# Nanobody design against a cupin domain-containing protein

The target is a cupin domain-containing protein from Pseudomonadota.

Target sequence: MSTQAGTILNGEGEVFANSHGSVERIVLHAGGSIARHNHPGQDVIVTVLSGGLDVVLDDGEKHPLYAGDTLAFNGRHYFAADATADTVAIHTTIRE

Starting nanobody, numbered sequentially along the chain: QVQLQESGGGLVQAGGSLRLSCAASGSTLVIRYMGWYRQAPGKEREQVAGIDSDGRTEYADSVKGRFTISRDNDTVYLQMNSLKPEDTAVYYCAALFGFADSPSIQIKYWGQGTQVTVSS

In silico complex, binder last:
């Protein structure tokens, strides 16, 4: 049995988490959404790998994201998103 | 794929009872919350009742004392007693799925809805 230094995640799940932040692979089918939340004390990065997200920050600032787009913001701001198609996104938090 | 399958709707006379159920499947994430919402024609969808992973419940004022929400694993139930014509609506199940180590990230899905009709 061999132990590999790297691990592939190709479905929904937590990629990793440590004291400096976390990375989640989010898989949504159309009609799914990411509920309104924030991450105080952290910076947030959201990257769409496929599909699309209609993002709203602080209940008003709209950011439609398509495959290949990355949105970065300070985690004190509230984030919500609706999937506009079957979507895969990477959600990263980094502690300030 | 995530699926929320509702059942138990139908036609009932005022003062009667119905029990709705909703089974969630298709995700490896943790279910943090399940709830019932309703929408009557021409009106906004409104929360009826909810239950979190700790068993804490919440109810709309209009249903308190008449409706009871409960949960068994990935299935949520809504016991509806003393039904009134104004309870007539399509009832939707919703669930919030979360990551174990990042609980503030929650993914929401809706069921297809089940019709409840209360005749007088």
């Amino acid at each position: 049995m061999s132990t590999q230094a790297g691990t592939i995640l190709n479905g929904e799940g937590e990629v990793f988490a440590n004291s400096h932040g976390s990375v989640e692979r989010i898989v949504l089918h159309a009609g799914g959404s990411i509920a309104r939340h924030n991450h105080p004390g952290q910076d947030v990065i959201v990257t769409v790998l496929s599909g699309g997200l209609d993002v709203v920050l602080d209940d008003g600032e709209k950011h439609p994201l398509y495959a290949g787009d990355t949105l970065a913001f300070n985690g004190r701001h509230y984030f919500a998103a609706d999937a506009t198609a079957d979507t895969v996104a990477i959600h990263t938090t980094i502690r300030e | 794929q995530v699926q929320l399958q509702e059942s138990g709707g139908g036609l009932v006379q005022a003062g009667g009872s119905l029990r709705l159920s909703c089974a969630a499947s298709g995700s490896t994430l943790v279910i943090r919350y399940m709830g019932w919402y309703r929408q009557a024609p021409g009106k906004e969808r409104e929360q009826v009742a909810g239950i979190d992973s700790d068993g804490r419940t919440e109810y709309a004022d209009s249903v308190k004392g008449r409706f009871t929400i409960s949960r068994d694993n990935d299935t949520v139930y809504l016991q509806m007693n003393s039904l009134k014509p104004e309870d007539t609506a399509v009832y939707y199940c919703a669930a919030l799925f979360g990551f174990a180590d990042s609980p503030s990230i929650q993914i929401k899905y809706w069921g297809q809805g089940t019709q409840v009709t209360v005749s007088s």

All structures and binding outcomes here are computed, and none comes from an experiment.

## Step 1: D101N/Y109R

This pair of CDR3 replacements improves predicted binding and becomes the working design. The binder's Asp101 sits against the target's Glu14, a like charge, whereas neutral Asn101 adds a hydrogen bond to it. Arg109 trades the tyrosine's packing on target Leu28, His29 and Gly32 for a salt bridge with Glu12 and a hydrogen bond to the Val27 backbone. Both changes plausibly suit this acidic patch, though their effects cannot be separated.

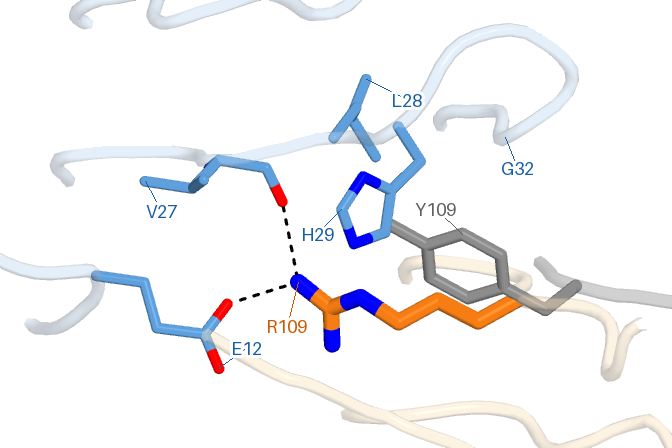
Y109R, with the old side chain gray, the new one orange, and target Glu12, Val27, Leu28, His29 and Gly32 blue. These views use one predicted model apiece and draw its polar contacts as dashes; a bond that most other predictions lack is treated as absent in the text.

## Step 2: I107L

I107L is predicted to boost binding and is carried forward. The binder's Ile107 rests on target Ile26 and Ile34, and leucine reaches Leu28 as well, as does the neighboring Arg109 now. The two side chains are isomers, so moving the branch point probably gives a better fit to this hydrophobic strand surface.

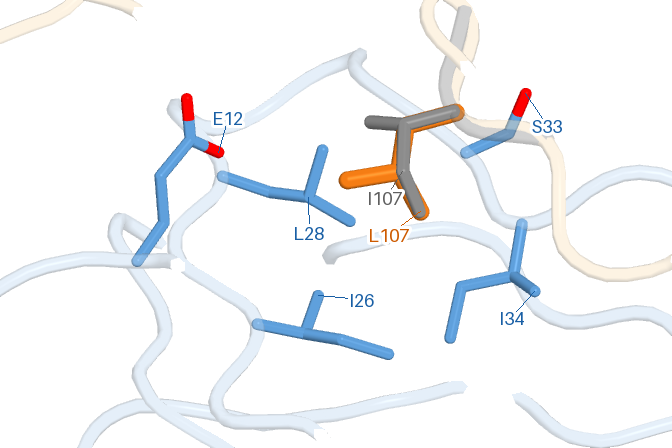
I107L beside target Ile26, Leu28 and Ile34.

## Step 3: F99N/S104K

Predicted binding is greatly reduced, and the pair is dropped. In CDR3, Phe99 lies across target Gly13, Glu14, Glu24 and Ile26, a surface that the smaller asparagine only grazes. Binder residues 101 and 102 also lose contacts with Glu14. Lys104 keeps the serine's contact with target His37 and adds hydrogen bonds to Asn38, apparently too little to compensate.

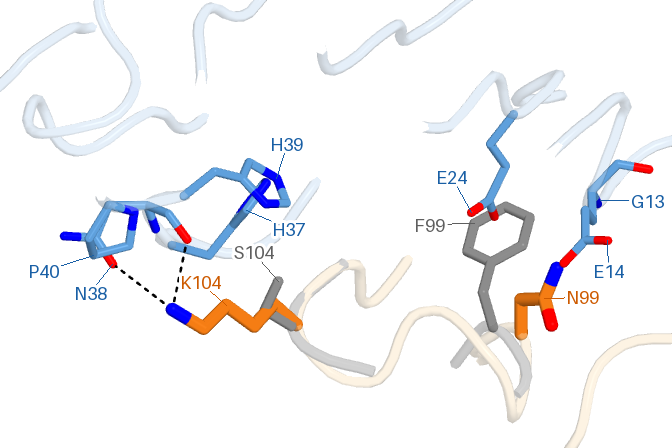
F99N/S104K with target Gly13, Glu14, Glu24, His37 and Asn38.

## Step 4: D52S

D52S leaves predicted binding essentially unchanged, so the working design keeps Asp52. Neither side chain at this CDR2 position makes steady contact with the target. Elsewhere, the binder's Arg109 loses its packing on target Leu28, at no evident cost.

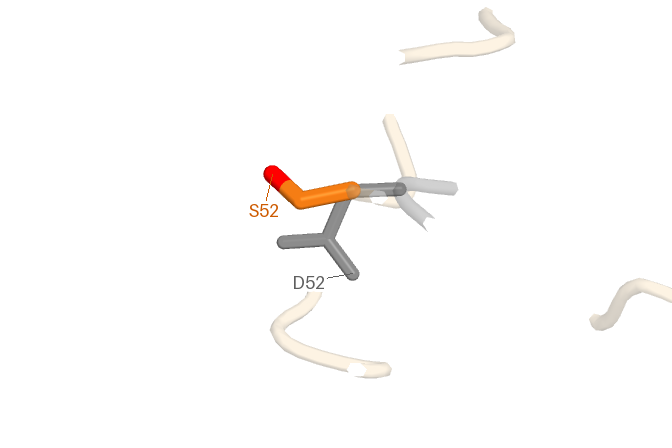
D52S, with no target residue near enough to be drawn.

## Step 5: K108E/R109Y

This variant is inferior by the score and is set aside. Binder position 108 hydrogen-bonds to target Ser33 backbone to backbone, with either side chain. Tyr109 preserves the arginine's contacts with Val27 and Leu28 but cannot form the Glu12 salt bridge. That loss is a likely cause, although the added negative charge at 108 may contribute.

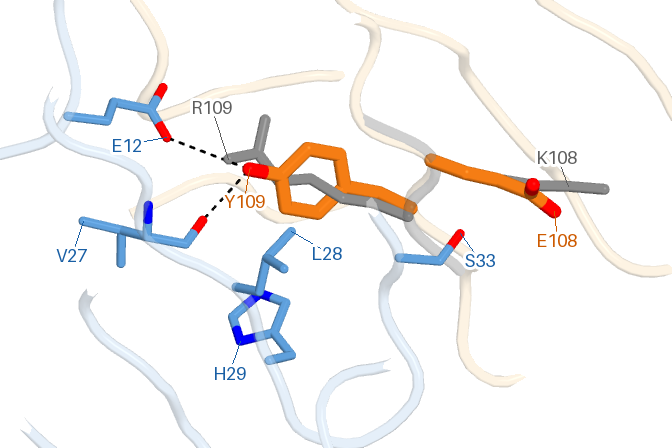
K108E/R109Y near target Glu12, Val27, Leu28 and Ser33.

## Step 6: L107F

L107F is expected to reduce affinity sharply, and leucine stays. The variant has no reliably modelled binding arrangement. The space that leucine fills among target Ile26, Leu28 and Ile34 may be the wrong size or shape for a rigid aromatic ring.

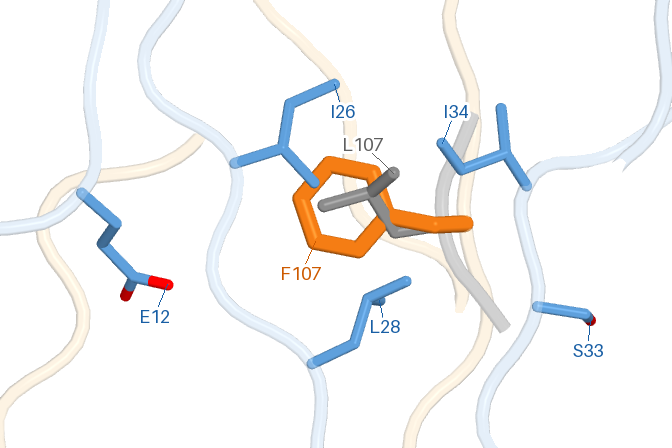
L107F with target Ile26, Leu28 and Ile34.

## Step 7: K108L/R109K

The pair is expected to enhance affinity and becomes the working design. Leu108 keeps the backbone bond to target Ser33, and Lys109 reproduces the arginine's contacts with Glu12, Val27 and Leu28. Meanwhile, binder Ser27 loses its bond to Glu12, and Leu107 no longer touches Leu28. These contacts do not explain the gain, and neither replacement can be credited alone.

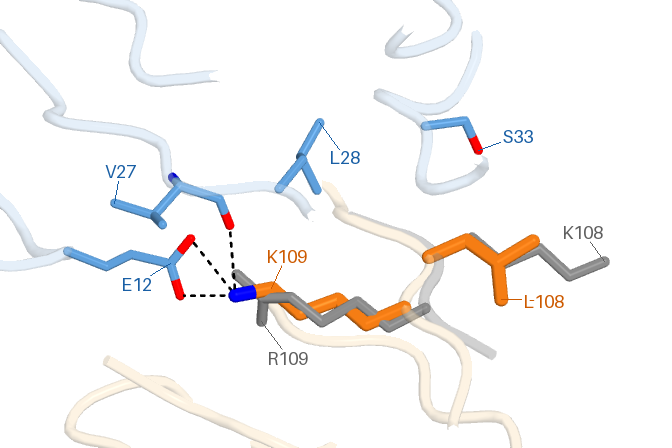
K108L/R109K alongside target Glu12, Val27, Leu28 and Ser33.

## Step 8: L107I/K109Y

Predicted binding falls steeply, so neither replacement is kept. Ile107 touches target Leu28 in place of Ile26 and Ile34, while Tyr109 gives up the Glu12 salt bridge and shifts from Leu28 to His29. The binder's CDR1 gains hydrogen bonds to Glu12, but these seem a poor substitute for the lost charge pair and packing.

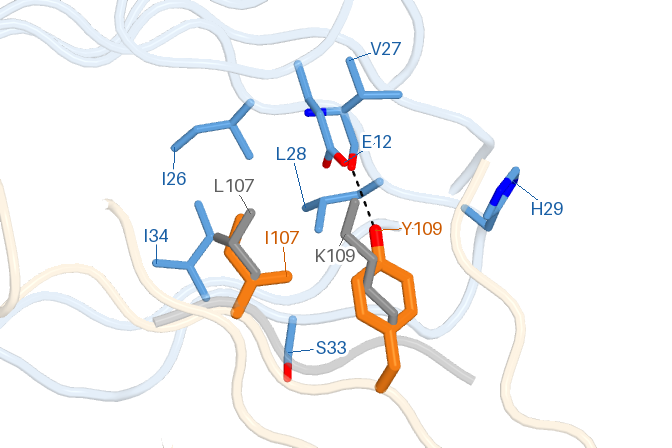
L107I/K109Y among target Glu12, Ile26, Leu28, His29 and Ile34.

## Step 9: F99S/L107I

These replacements are predicted to impair binding severely and are discarded. No dependable complex emerges. Serine removes the ring that covers target Gly13, Glu14, Glu24 and Ile26, and isoleucine reshapes the binder's other contact with Ile26, so either could contribute.

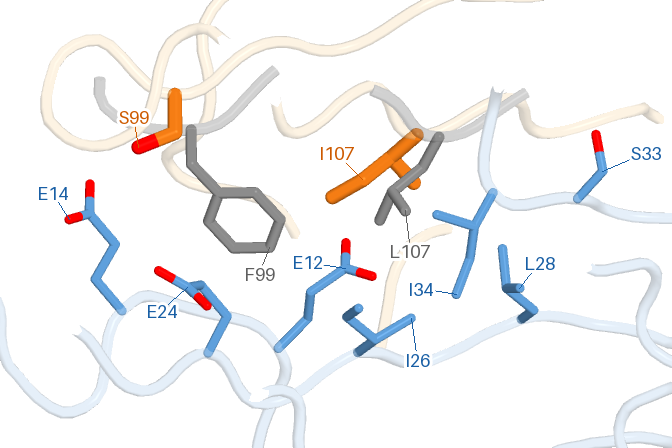
F99S/L107I laid onto the working design's pose, with target Glu14, Glu24, Ile26 and Ile34.

## Step 10: F99H

F99H is far inferior by the score, and Phe99 remains. Histidine still touches target Gly13 and gains a hydrogen bond to Glu24, but loses the packing on Glu14, Glu24 and Ile26. Binder Asn101 loses its backbone bond to Glu14, and Ser102 its bond to Ser22. A smaller, polar ring apparently cannot support the loop as phenylalanine does.

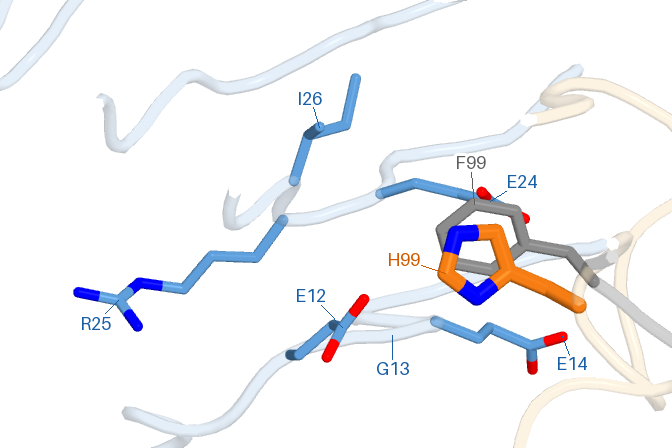
F99H against target Gly13, Glu14, Glu24 and Ile26.

## Step 11: F99Y/N101A

Predicted binding is much reduced, and the working design stands. The variant cannot be placed on the target with confidence. Tyrosine adds a hydroxyl to the ring at 99, and alanine removes the amide at 101 that bonds to target Glu14. Crowding, the missing bond or both could be responsible.

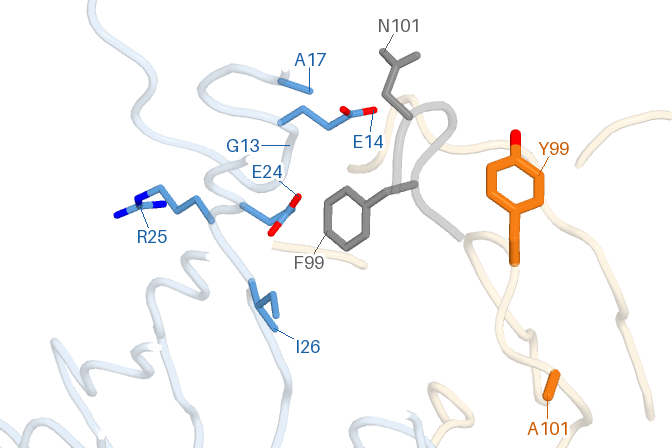
F99Y/N101A laid onto the working design's pose, near target Gly13, Glu14, Glu24 and Ile26.

## Step 12: S102A/L108M

With this pair, predicted binding is about the same, and it is not adopted. Ala102 loses the serine's hydrogen bonds to target Ser22 and Glu24, while Met108 retains the backbone bond to Ser33. Unless the effects cancel, the serine's bonds add little, perhaps because water satisfies those groups equally well.

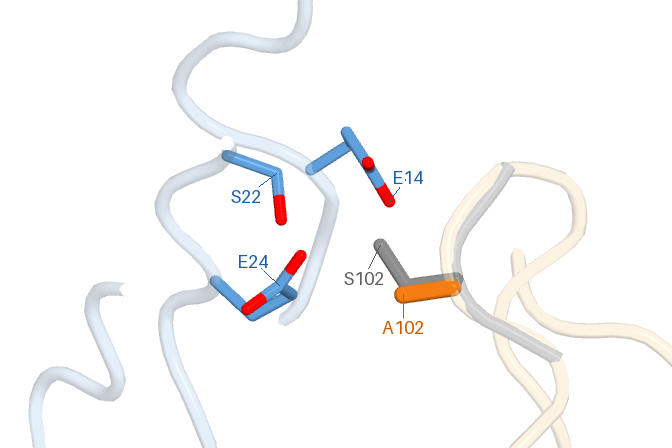
S102A beside target Glu14, Ser22 and Glu24.

## Step 13: F99N

On its own, F99N is predicted to diminish binding greatly and is rejected. Phenylalanine's broad contact is gone, and no trustworthy pose is found. This suggests that the asparagine is enough to account for the loss in step 3.

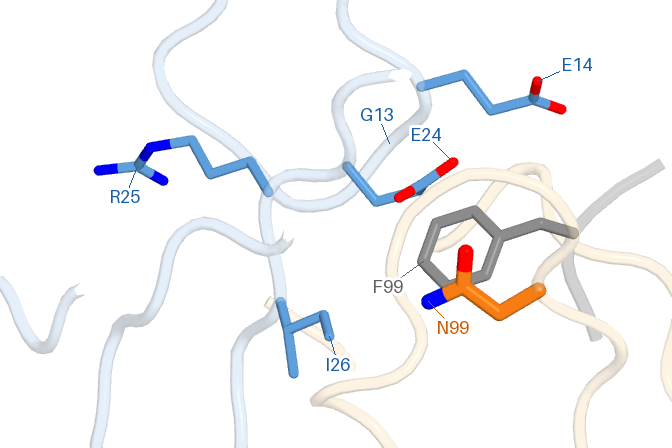
F99N laid onto the working design's pose, with target Gly13, Glu14, Glu24 and Ile26.

## Step 14: F99S

F99S brings a large drop in expected affinity and is not kept. The complex is again uncertain. Serine is probably too small and polar to cover the surface between target Gly13 and Ile26, so the result in step 9 need not depend on L107I.

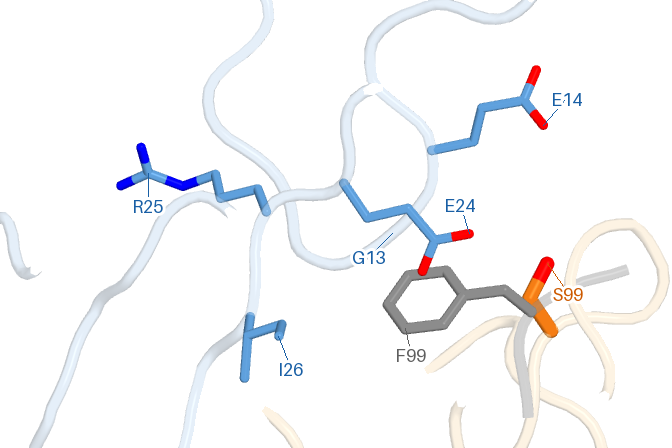
F99S facing target Gly13, Glu14, Glu24 and Ile26.

## Step 15: F99R/S102R

The double replacement is predicted to impair binding heavily and is dropped. Arginines might seem suited to target Glu14 and Glu24, yet no convincing complex forms in the model. Charge probably cannot stand in for the packing of Phe99, and a long side chain may also crowd the site of Ser102.

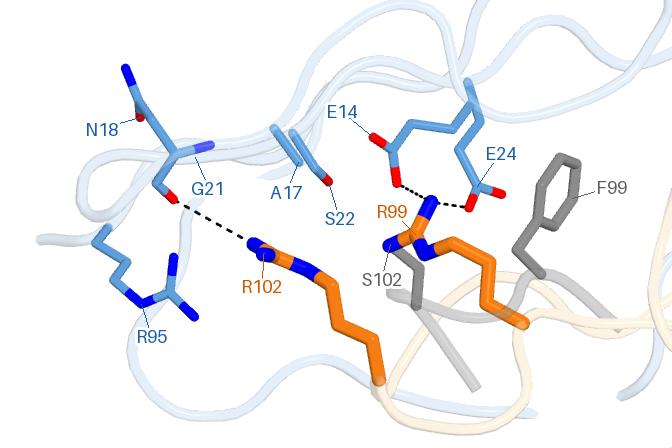
F99R/S102R near target Glu14, Ser22 and Glu24.

## Step 16: S104N/I105F

Predicted binding is reduced, leaving the working design as it is. Asn104 adds a bond to the backbone of target Asn38. Phe105 keeps the isoleucine's contacts with Glu24 and His91, and trades His39 for Ile26, Ile34 and His37. However, binder Phe99 loses Ile26, and Asn101 and Ser102 lose hydrogen bonds. The larger ring may gain its contacts by displacing its neighbors.

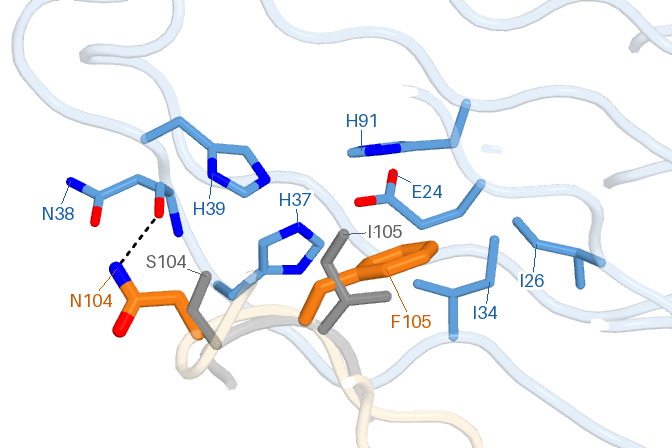
S104N/I105F with target Glu24, Ile26, Ile34, His37, Asn38 and His91.

## Step 17: S104D/L107I

This pair is inferior by the score and is not carried forward. Asp104 only brushes target His37, where serine packs, and adds negative charge near an acidic surface. Ile107 touches Ile26, Leu28 and Ile34, so its contacts show no obvious fault, although step 2 favors leucine. Either replacement could be at work.

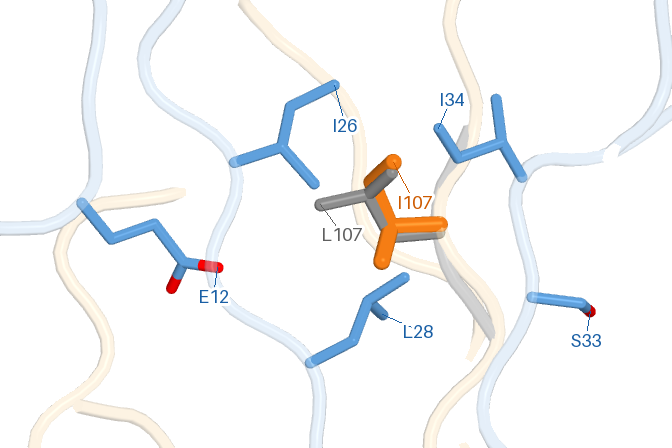
L107I beside target Ile26, Leu28 and Ile34.

## Step 18: A100K/L107N

Expected affinity drops markedly, and both replacements are discarded. The modelled complex is too uncertain to read. Asparagine puts a polar amide where leucine meets target Ile26 and Ile34, and lysine adds bulk where the binder's Ala100 backbone bonds to Glu14. Both are plausible causes.

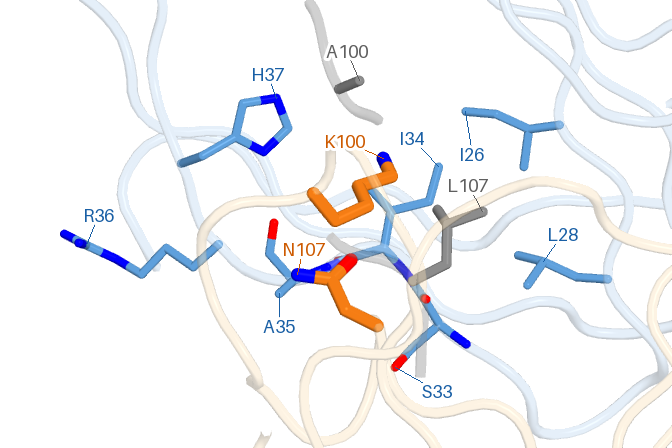
A100K/L107N laid onto the working design's pose, with target Ile26, Leu28, Ile34 and His37.

## What this target wants from a binder

The best design is the one from step 7, which differs from the start by D101N/I107L/K108L/Y109K. Its predicted binding is greatly improved, and its interface is modelled with confidence.

Final sequence: QVQLQESGGGLVQAGGSLRLSCAASGSTLVIRYMGWYRQAPGKEREQVAGIDSDGRTEYADSVKGRFTISRDNDTVYLQMNSLKPEDTAVYYCAALFGFANSPSIQLLKWGQGTQVTVSS

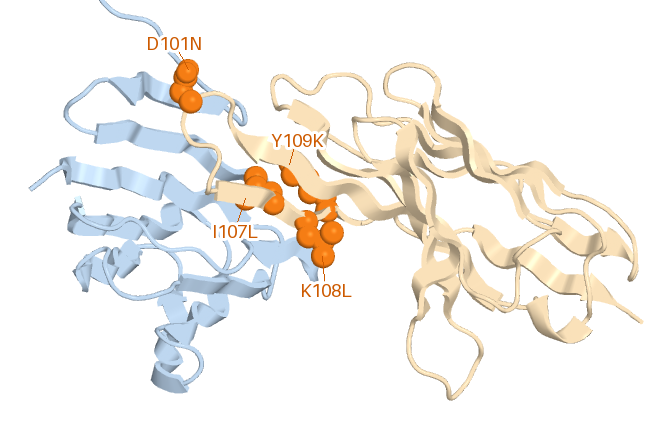
The final complex, with the target pale blue, the binder pale orange and the changed side chains as orange spheres.

The predictions favor an interface carried by CDR3, with closely fitted hydrophobic side chains. The binder's Phe99, over target Gly13, Glu14, Glu24 and Ile26, has the strongest support, since every variant replacing it fares far worse. Position 107 favors leucine against Ile26 and Ile34, and Ile105 is best retained against Glu24, His39 and His91, though its only replacement comes in a pair.

Around that core, the predictions favor a neutral hydrogen-bond donor at binder position 101 facing target Glu14, and lysine or arginine at 109 facing Glu12. Binder residues 106 and 108 pair with target Ala35 and Ser33 through the backbone, with leucine or methionine acceptable at 108. Position 52 tolerates serine, and 102 appears to tolerate alanine.

The changes to avoid, by these predictions, are polar or small residues at 99, an aromatic ring at 107, and probably the loss of positive charge at 109 or added acidic residues in CDR3. Extra contacts are a poor guide when they come at the expense of the packing around Phe99.